# Tuning a minibinder against a LysR-family regulator

The target was a LysR-family DNA-binding transcriptional regulator from Rhodobacterales, possibly a single domain of it: MKHLRIYTAIRLIQRQGSIRKAADMLAVSPSALNRSIQNFEESIGAEIFERIPSGVRLTSAGELLLDVVDRHLVEFSELQRQFGHLRDGEIGALRVGLGADIAAGLPLQALADLEADMPGISVEVSSGREMRRLRNRDIDLAVVTNPETDRSVEVLAAGQVPLVVCASADWTARGARPGLWDLLDDRLVLPPEGTGARAAIAHAIRRHALAEGPVTSVAAPYLAQLMRGAGCVCIFPETVFAGVEAEVLQRIAIDIGAVQISVLRLAGATMSRPAERFLRFMEARLDGAGR

The starting design was an 86-residue minibinder: SDDYENAIAIVKHTYPNPDDPDSNFVHALLFNPEIDLAIIFITLETPDGKELLDEQVYPATESQLPDVVDIFIKTVDEFVEELKKQ

Predicted starting complex, target first:
Amino acid sequence: MKHLRIYTAIRLIQRQGSIRKAADMLAVSPSALNRSIQNFEESIGAEIFERIPSGVRLTSAGELLLDVVDRHLVEFSELQRQFGHLRDGEIGALRVGLGADIAAGLPLQALADLEADMPGISVEVSSGREMRRLRNRDIDLAVVTNPETDRSVEVLAAGQVPLVVCASADWTARGARPGLWDLLDDRLVLPPEGTGARAAIAHAIRRHALAEGPVTSVAAPYLAQLMRGAGCVCIFPETVFAGVEAEVLQRIAIDIGAVQISVLRLAGATMSRPAERFLRFMEARLDGAGR
Amino acid sequence: SDDYENAIAIVKHTYPNPDDPDSNFVHALLFNPEIDLAIIFITLETPDGKELLDEQVYPATESQLPDVVDIFIKTVDEFVEELKKQ
Repeated sequence: MKHLRIYTAIRLIQRQGSIRKAADMLAVSPSALNRSIQNFEESIGAEIFERIPSGVRLTSAGELLLDVVDRHLVEFSELQRQFGHLRDGEIGALRVGLGADIAAGLPLQALADLEADMPGISVEVSSGREMRRLRNRDIDLAVVTNPETDRSVEVLAAGQVPLVVCASADWTARGARPGLWDLLDDRLVLPPEGTGARAAIAHAIRRHALAEGPVTSVAAPYLAQLMRGAGCVCIFPETVFAGVEAEVLQRIAIDIGAVQISVLRLAGATMSRPAERFLRFMEARLDGAGR
Repeated sequence: SDDYENAIAIVKHTYPNPDDPDSNFVHALLFNPEIDLAIIFITLETPDGKELLDEQVYPATESQLPDVVDIFIKTVDEFVEELKKQ
């Protein structure tokens, strides 16, 4: 839609505080971008930006515009999803939020199983703020670690998964059996802050009276890329390494503990056929993983 | 002001400032899938707050993020090398 392009430009201008910077990022001239914004403002009868000494900012009308448009786009997407339900489950869609600490390996394999089982299904995968997005109905299912749950969500499946320590292929141990103390001088790669796996790792480190040194946090899908040739050590849930070749990473035998991976839905929500099938594939794979 | 609320932290590297043990340099790569933007920035974090040192924004879809991760790795390596020369 033409309006989606102008809304994207408006958000970028807001974030940058500068039409020139936004224009550079959009690969258009500042005058062309400014003209597009002015034409849009005339068409809606309100100014959406005001000039300030440091650049530009949204007016109250601009804030309202973005808020209303965002709500309408969400409502339209939900309507399109509900049309899929009216046909039958074979043509439906599934929106899954995956915690950034586990969004590789096992859950992606379960999504691949679903797509093979239901060809033509539309699957949207996202990460970030999974519990909030579940409660707002932005996603149908969430797959997260050690969730804090309440009566608003239902745990459909859960599995305990060990936290494992892996080193890059070029990493060299200083002893025959390295402990956590021996990792203090290494580059440590961990799950993102705010994830259940990160919290469990931080707790384990503090329990052993270890100070956290320099650390890299990375979302699971990019872990292997970051680890290749880096001379570093990571700690992640074992399921992240499903399908990872042994030549890339070597496992170090250290007991860090485990996390619970849980599949969640909003309490009282309808279970679509795609959601039911995904749940079955997740259950099967969680049963087969580090019990 | 809320544009970053939908952004996902992809990579973050925190390391101590050699000139001040109470502060850290932080390199981060964020991704906003709603507007297909990746952001690489550097801050200096102290007990008193955060100071933005540099920021670069890259148009990127999720399928293009691996290329931006490579840029991030190079950016961090170059910054660390420049610190060693001083």

All structures and binding changes described here were predicted by computation, and none was observed in an experiment.

The binder's first strand lay along a strand of the target, with binder Ile10, Lys12 and Thr14 forming backbone hydrogen bonds to target Ala219, Ser217 and Val215, respectively. Beside this pairing, the binder's helix met a target helix bearing Tyr222, Gln225 and Leu226. The binder's N-terminal loop reached target Arg15 and Arg129.

Each variant was built on the best design so far, called the baseline, and compared with it.

## The binder's helix

The mutation Val69→Tyr replaced a small helix residue that rested against target Tyr222 and Gln225. It was predicted to make the binder far looser than the baseline and was dropped. The variant could not be placed reliably on the target, so its contacts were unknown. One plausible reading is that a tyrosine ring was too large for the space between the helices.

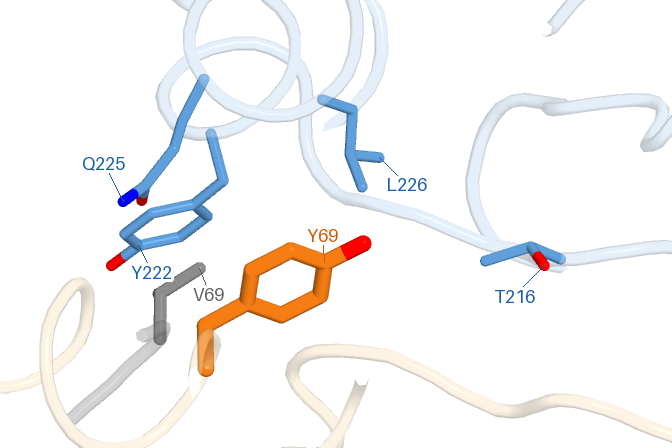
Binder Val69→Tyr, with the old side chain in gray, the new one in orange, and target Thr216, Tyr222, Gln225 and Leu226 in blue. These views use one predicted model apiece and draw its polar contacts as dashes; some don't hold up in repeat predictions, and the text doesn't count them.

Glu62→Trp changed a helix residue that only grazed target Tyr222. With it, the design ranked far below the baseline in predicted binding, and Glu62 stayed. The tryptophan also just grazed Tyr222, so the contacts did not explain so large a loss.

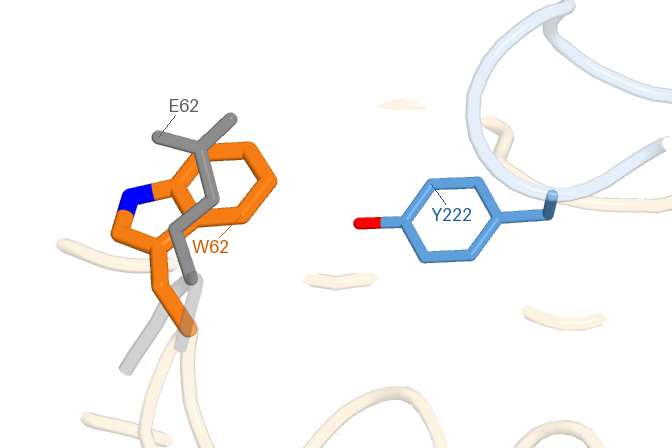
Binder Glu62→Trp beside target Tyr222.

Ile73→Val trimmed a side chain that lay against target Leu226. According to the model, this probably left affinity unchanged, and it was not adopted. The shorter valine scarcely reached Leu226, and binder Tyr4 lost its packing against target Arg15. Close hydrophobic contact at position 73 appeared to be dispensable.

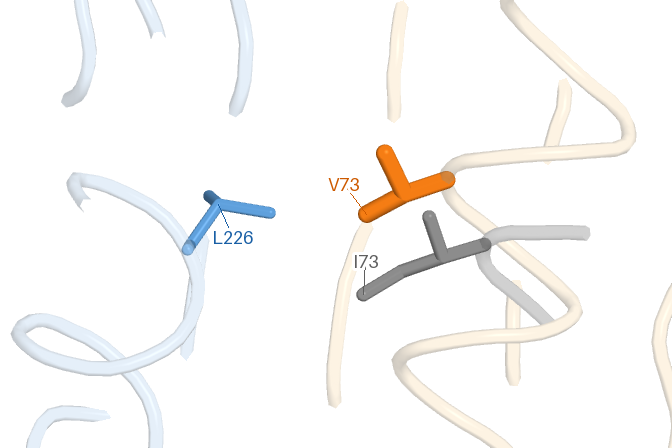
Binder Ile73→Val beside target Leu226.

The next variant combined Ile73→Asn, at the same contact with target Leu226, and Tyr15→Gln, at a strand position resting on target Pro214. The pair was expected to make binding neither tighter nor looser, so the baseline stood.

Asn73 stayed against Leu226 and hydrogen-bonded to its backbone and to target Arg187, while Gln15 kept the Pro214 contact. Binder His13 and Pro16 gained contacts nearby, but binder Glu5, Ile8 and Pro66 lost others. These changes may have cancelled, and exposed hydrogen bonds often add little because they replace bonds to water.

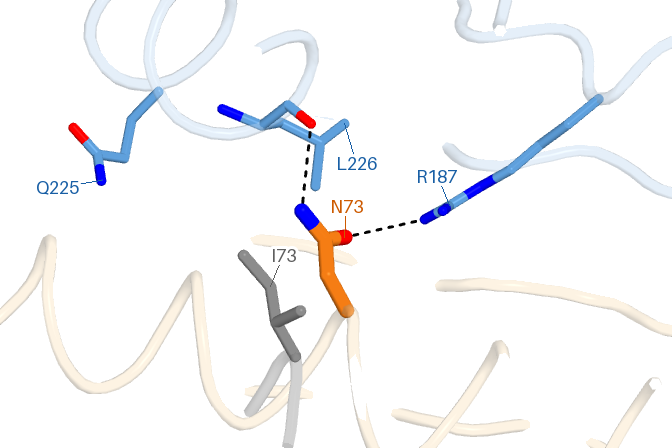
Binder Ile73→Asn with target Arg187, Gln225 and Leu226.

## The N-terminal loop and the start of the first strand

Ser1→Asp put an acidic side chain at the binder's tip, where serine had brushed target Gln14. The variant ranked alongside the baseline in computed binding and was set aside. Asp1 made no lasting contact with the target, which probably left its charge little to act on.

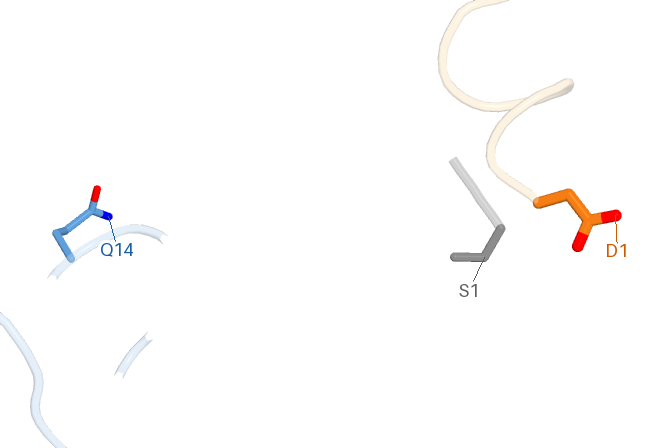
Binder Ser1→Asp near target Gln14.

Ala9→Phe enlarged a first-strand residue that had made only glancing contact with target Ala219. Per the model, it probably raised affinity, and this variant became the baseline.

The ring settled against target Pro192, Ser217 and Val218, and binder Val11 also gained contact with Val218. Some packing by binder Tyr4, Ile8 and Pro66 was lost. The likely reason for the net gain is that phenylalanine covered a largely nonpolar patch beyond the reach of alanine's methyl group, adding buried surface right beside the paired strands.

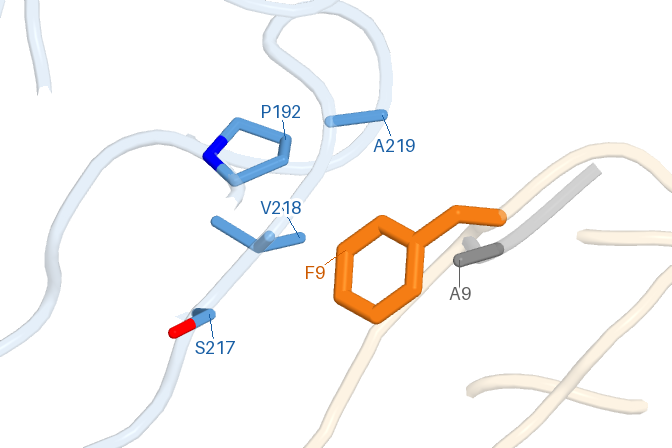
Binder Ala9→Phe with target Pro192, Ser217, Val218 and Ala219, the old binder laid onto the new pose.

Glu5→Pro and Thr14→Ser were then made together. In the baseline, Glu5 lightly touched target Arg129, and Thr14 paired with the backbone of target Val215. The mutations were predicted to leave the binder no tighter and no looser, and neither was kept.

Pro5 leaned on target Arg15 and made a backbone hydrogen bond to Arg129, while binder Tyr4 and Leu37 picked up packing against target Arg15 and Met25, respectively. Ser14 preserved the bond to Val215, as suits an interaction made by the main chain. The added contacts away from the paired strands seemed to count for little.

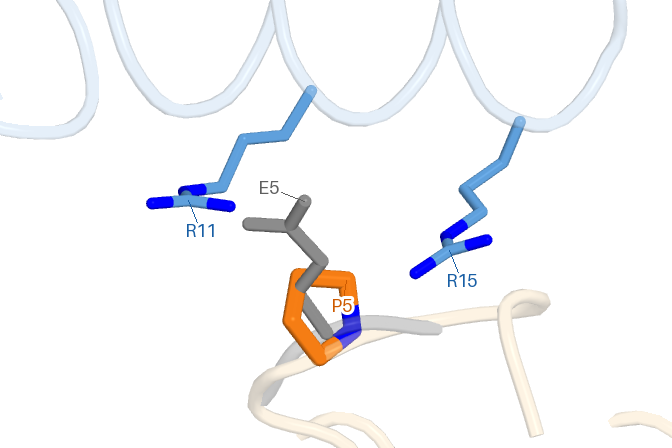
Binder Glu5→Pro with target Arg11 and Arg15, the old binder superimposed on the new pose.

Phe9→Val removed the ring lying on target Pro192, Ser217 and Val218, while Leu65→Arg changed a helix residue touching target Tyr222. With both, the design ranked below the baseline in predicted binding and was discarded.

The binder shifted on the target, and Val9 only skimmed Pro192. Arg65 still lay against Tyr222, now joined by binder Phe31. Uncovering the nonpolar patch was a plausible cause, although the new charge at position 65 could also have contributed.

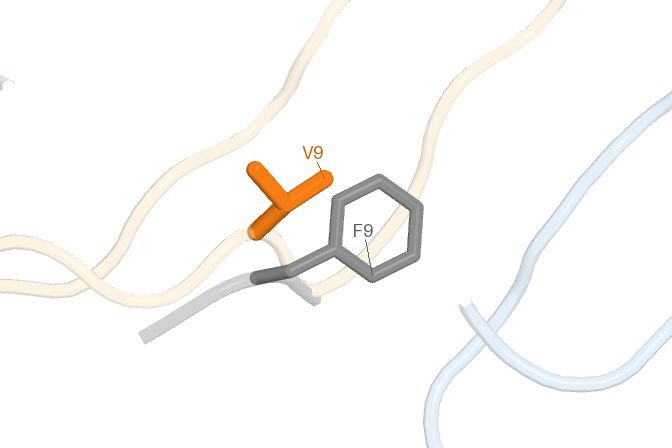
Binder Phe9→Val, the old binder laid onto the new pose, with no target residue close enough to draw.

## Across the binder's sheet

Ile42→Lys placed a charged residue in the third strand, where isoleucine had no persistent contact with the target. The model indicated that it probably boosted affinity, and Lys42 joined Phe9 in the baseline. The lysine made no stable target contact either, so the contacts offered no explanation. An effect on overall charge or on the binder's own fold was possible.

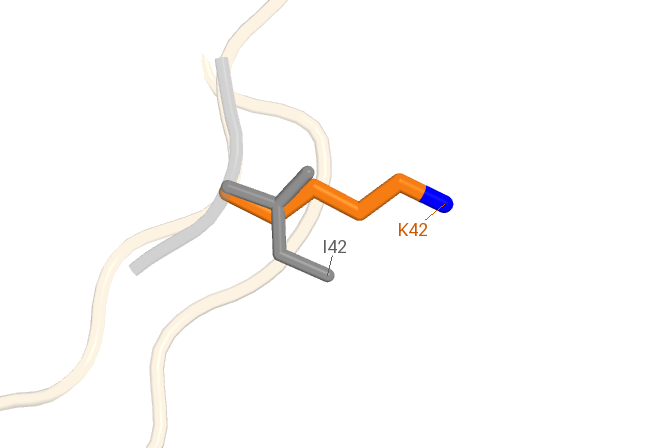
Binder Ile42→Lys, the old binder overlaid on the new pose, with no target residue near enough to show.

Lys12→Glu reversed the charge of a strand residue that formed a salt bridge with target Glu193. It came with Asp77→Asn, which neutralized a helix residue bridged to target Arg187. Together they likely made the modelled binder neither tighter nor looser, and the baseline was retained.

Both salt bridges disappeared, and Asn77 had no steady partner on the target, but Glu12 kept its backbone bond to target Ser217. The bridges may have been worth little overall, since charged groups give up favorable contact with water in order to pair.

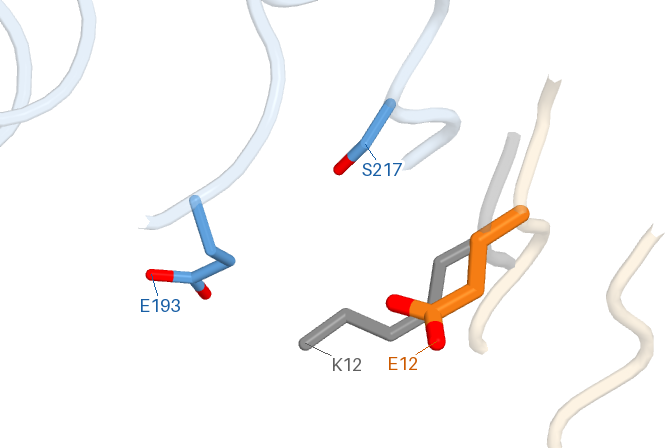
Binder Lys12→Glu with target Glu193 and Ser217.

Phe9→Leu exchanged the ring on the target's Pro192 and Val218 patch for a branched side chain. It was paired with Pro66→Ser, at a helix residue that touched target Tyr222 and bonded through its backbone to target Gln225. This variant fell below the baseline in computed binding and was not carried forward.

The binder again moved, and Leu9 made only faint contact with target Ala219. Ser66 kept the bond to Gln225 but lost the Tyr222 packing. Taken with the valine variant, this suggested that position 9 needed the size or flat shape of a ring, although a second mutation clouded each comparison.

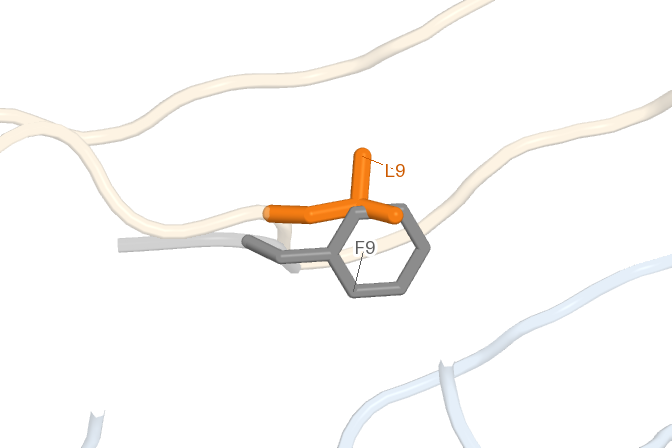
Binder Phe9→Leu, the old binder superimposed on the new pose, with no target residue within drawing range.

## The paired strand and its flanks

Asp3→Phe altered a loop residue that just reached target Arg15, and Tyr15→Gln again replaced the ring resting on target Pro214. Per the model, the pair probably increased affinity, and both mutations entered the baseline.

Phe3 had no lasting target contact, while Gln15 remained against Pro214. The binder repositioned, its His13 gaining a hydrogen bond to target Thr216 and its Glu5 losing a backbone bond to target Arg129. Better seating of the strand may have been responsible. Neither mutation was tested alone, and Gln15 had earlier appeared in a neutral pair, so the credit could not be assigned.

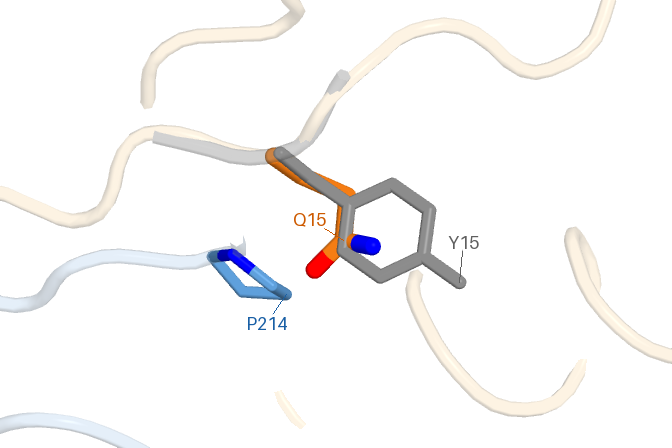
Binder Tyr15→Gln beside target Pro214.

Lys12→Trp replaced the lysine that bridged to target Glu193 and paired with the backbone of target Ser217. It was predicted to make the binder looser than the baseline, so Lys12 stayed.

Trp12 kept the backbone bond and pressed against Ser217, but the salt bridge was gone. The Glu12 variant had lost the same bridge without an evident cost, so the bulk of tryptophan beside the paired strands seemed the likelier problem.

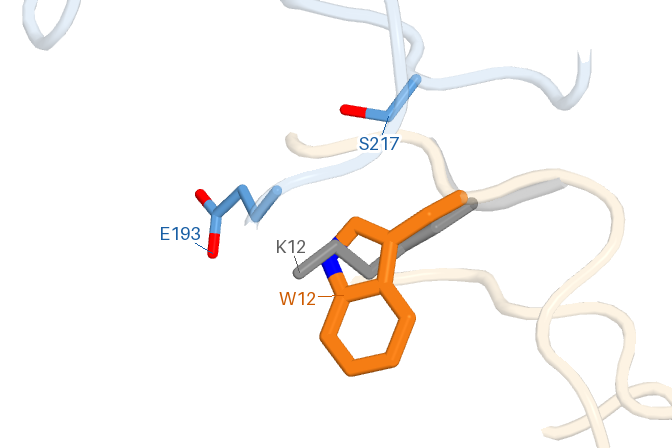
Binder Lys12→Trp with target Glu193 and Ser217.

Asp70→Met substituted a nonpolar side chain for a helix residue hydrogen-bonded to target Gln225. With it, the design ranked level with the baseline in predicted binding, and Asp70 was kept. Methionine lost the hydrogen bond and hardly touched Gln225, suggesting that this bond contributed little.

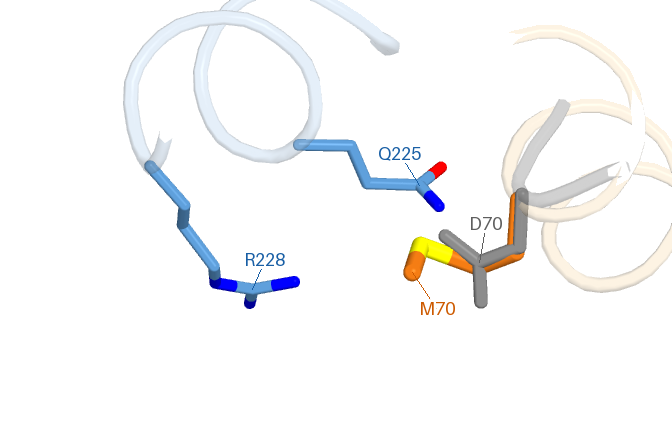
Binder Asp70→Met with target Gln225 and Arg228.

## The whole interface

The best design carried Asp3→Phe, Ala9→Phe, Tyr15→Gln and Ile42→Lys. Its interface was modelled with confidence, and it ranked far above the starting design in predicted binding.

Its sequence was: SDFYENAIFIVKHTQPNPDDPDSNFVHALLFNPEIDLAIIFKTLETPDGKELLDEQVYPATESQLPDVVDIFIKTVDEFVEELKKQ

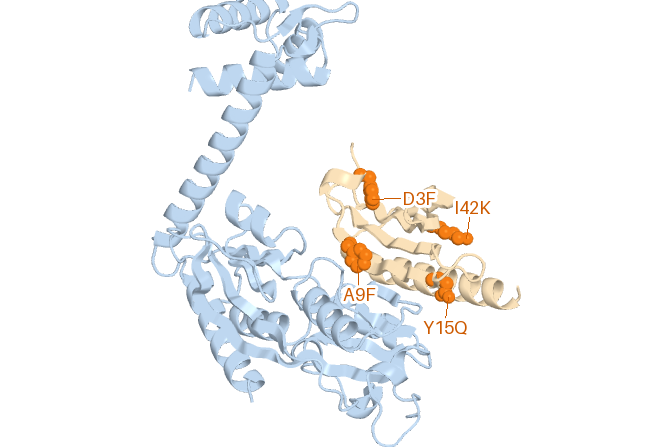
The whole final complex, with the target in pale blue, the binder in pale orange and the side chains that differ from the start as orange spheres.

Against this target, the predictions favored a binder strand whose positions 10, 12 and 14 paired with the backbone of target Ala219, Ser217 and Val215. The clearest side-chain gain at the interface came from phenylalanine at binder position 9, covering target Pro192, Ser217 and Val218. Lysine suited position 12, although its salt bridge appeared optional. Further along, binder His13 hydrogen-bonded to target Thr216, and binder Gln15 and Pro16 rested on target Pro214.

On the binder's helix, the favored design kept a compact valine at position 69 against target Tyr222 and Gln225, with Leu65 and Pro66 nearby. Positions 70 and 73 accepted both polar and nonpolar side chains. The predictions also favored Lys42, and Phe3 together with Gln15, although neither Lys42 nor Phe3 held a steady contact with the target.

The changes to avoid were large aromatic residues at binder positions 62 and 69, tryptophan at position 12 and, less certainly, aliphatic replacements for Phe9. Extra contacts from the binder's N-terminal loop brought no evident predicted benefit.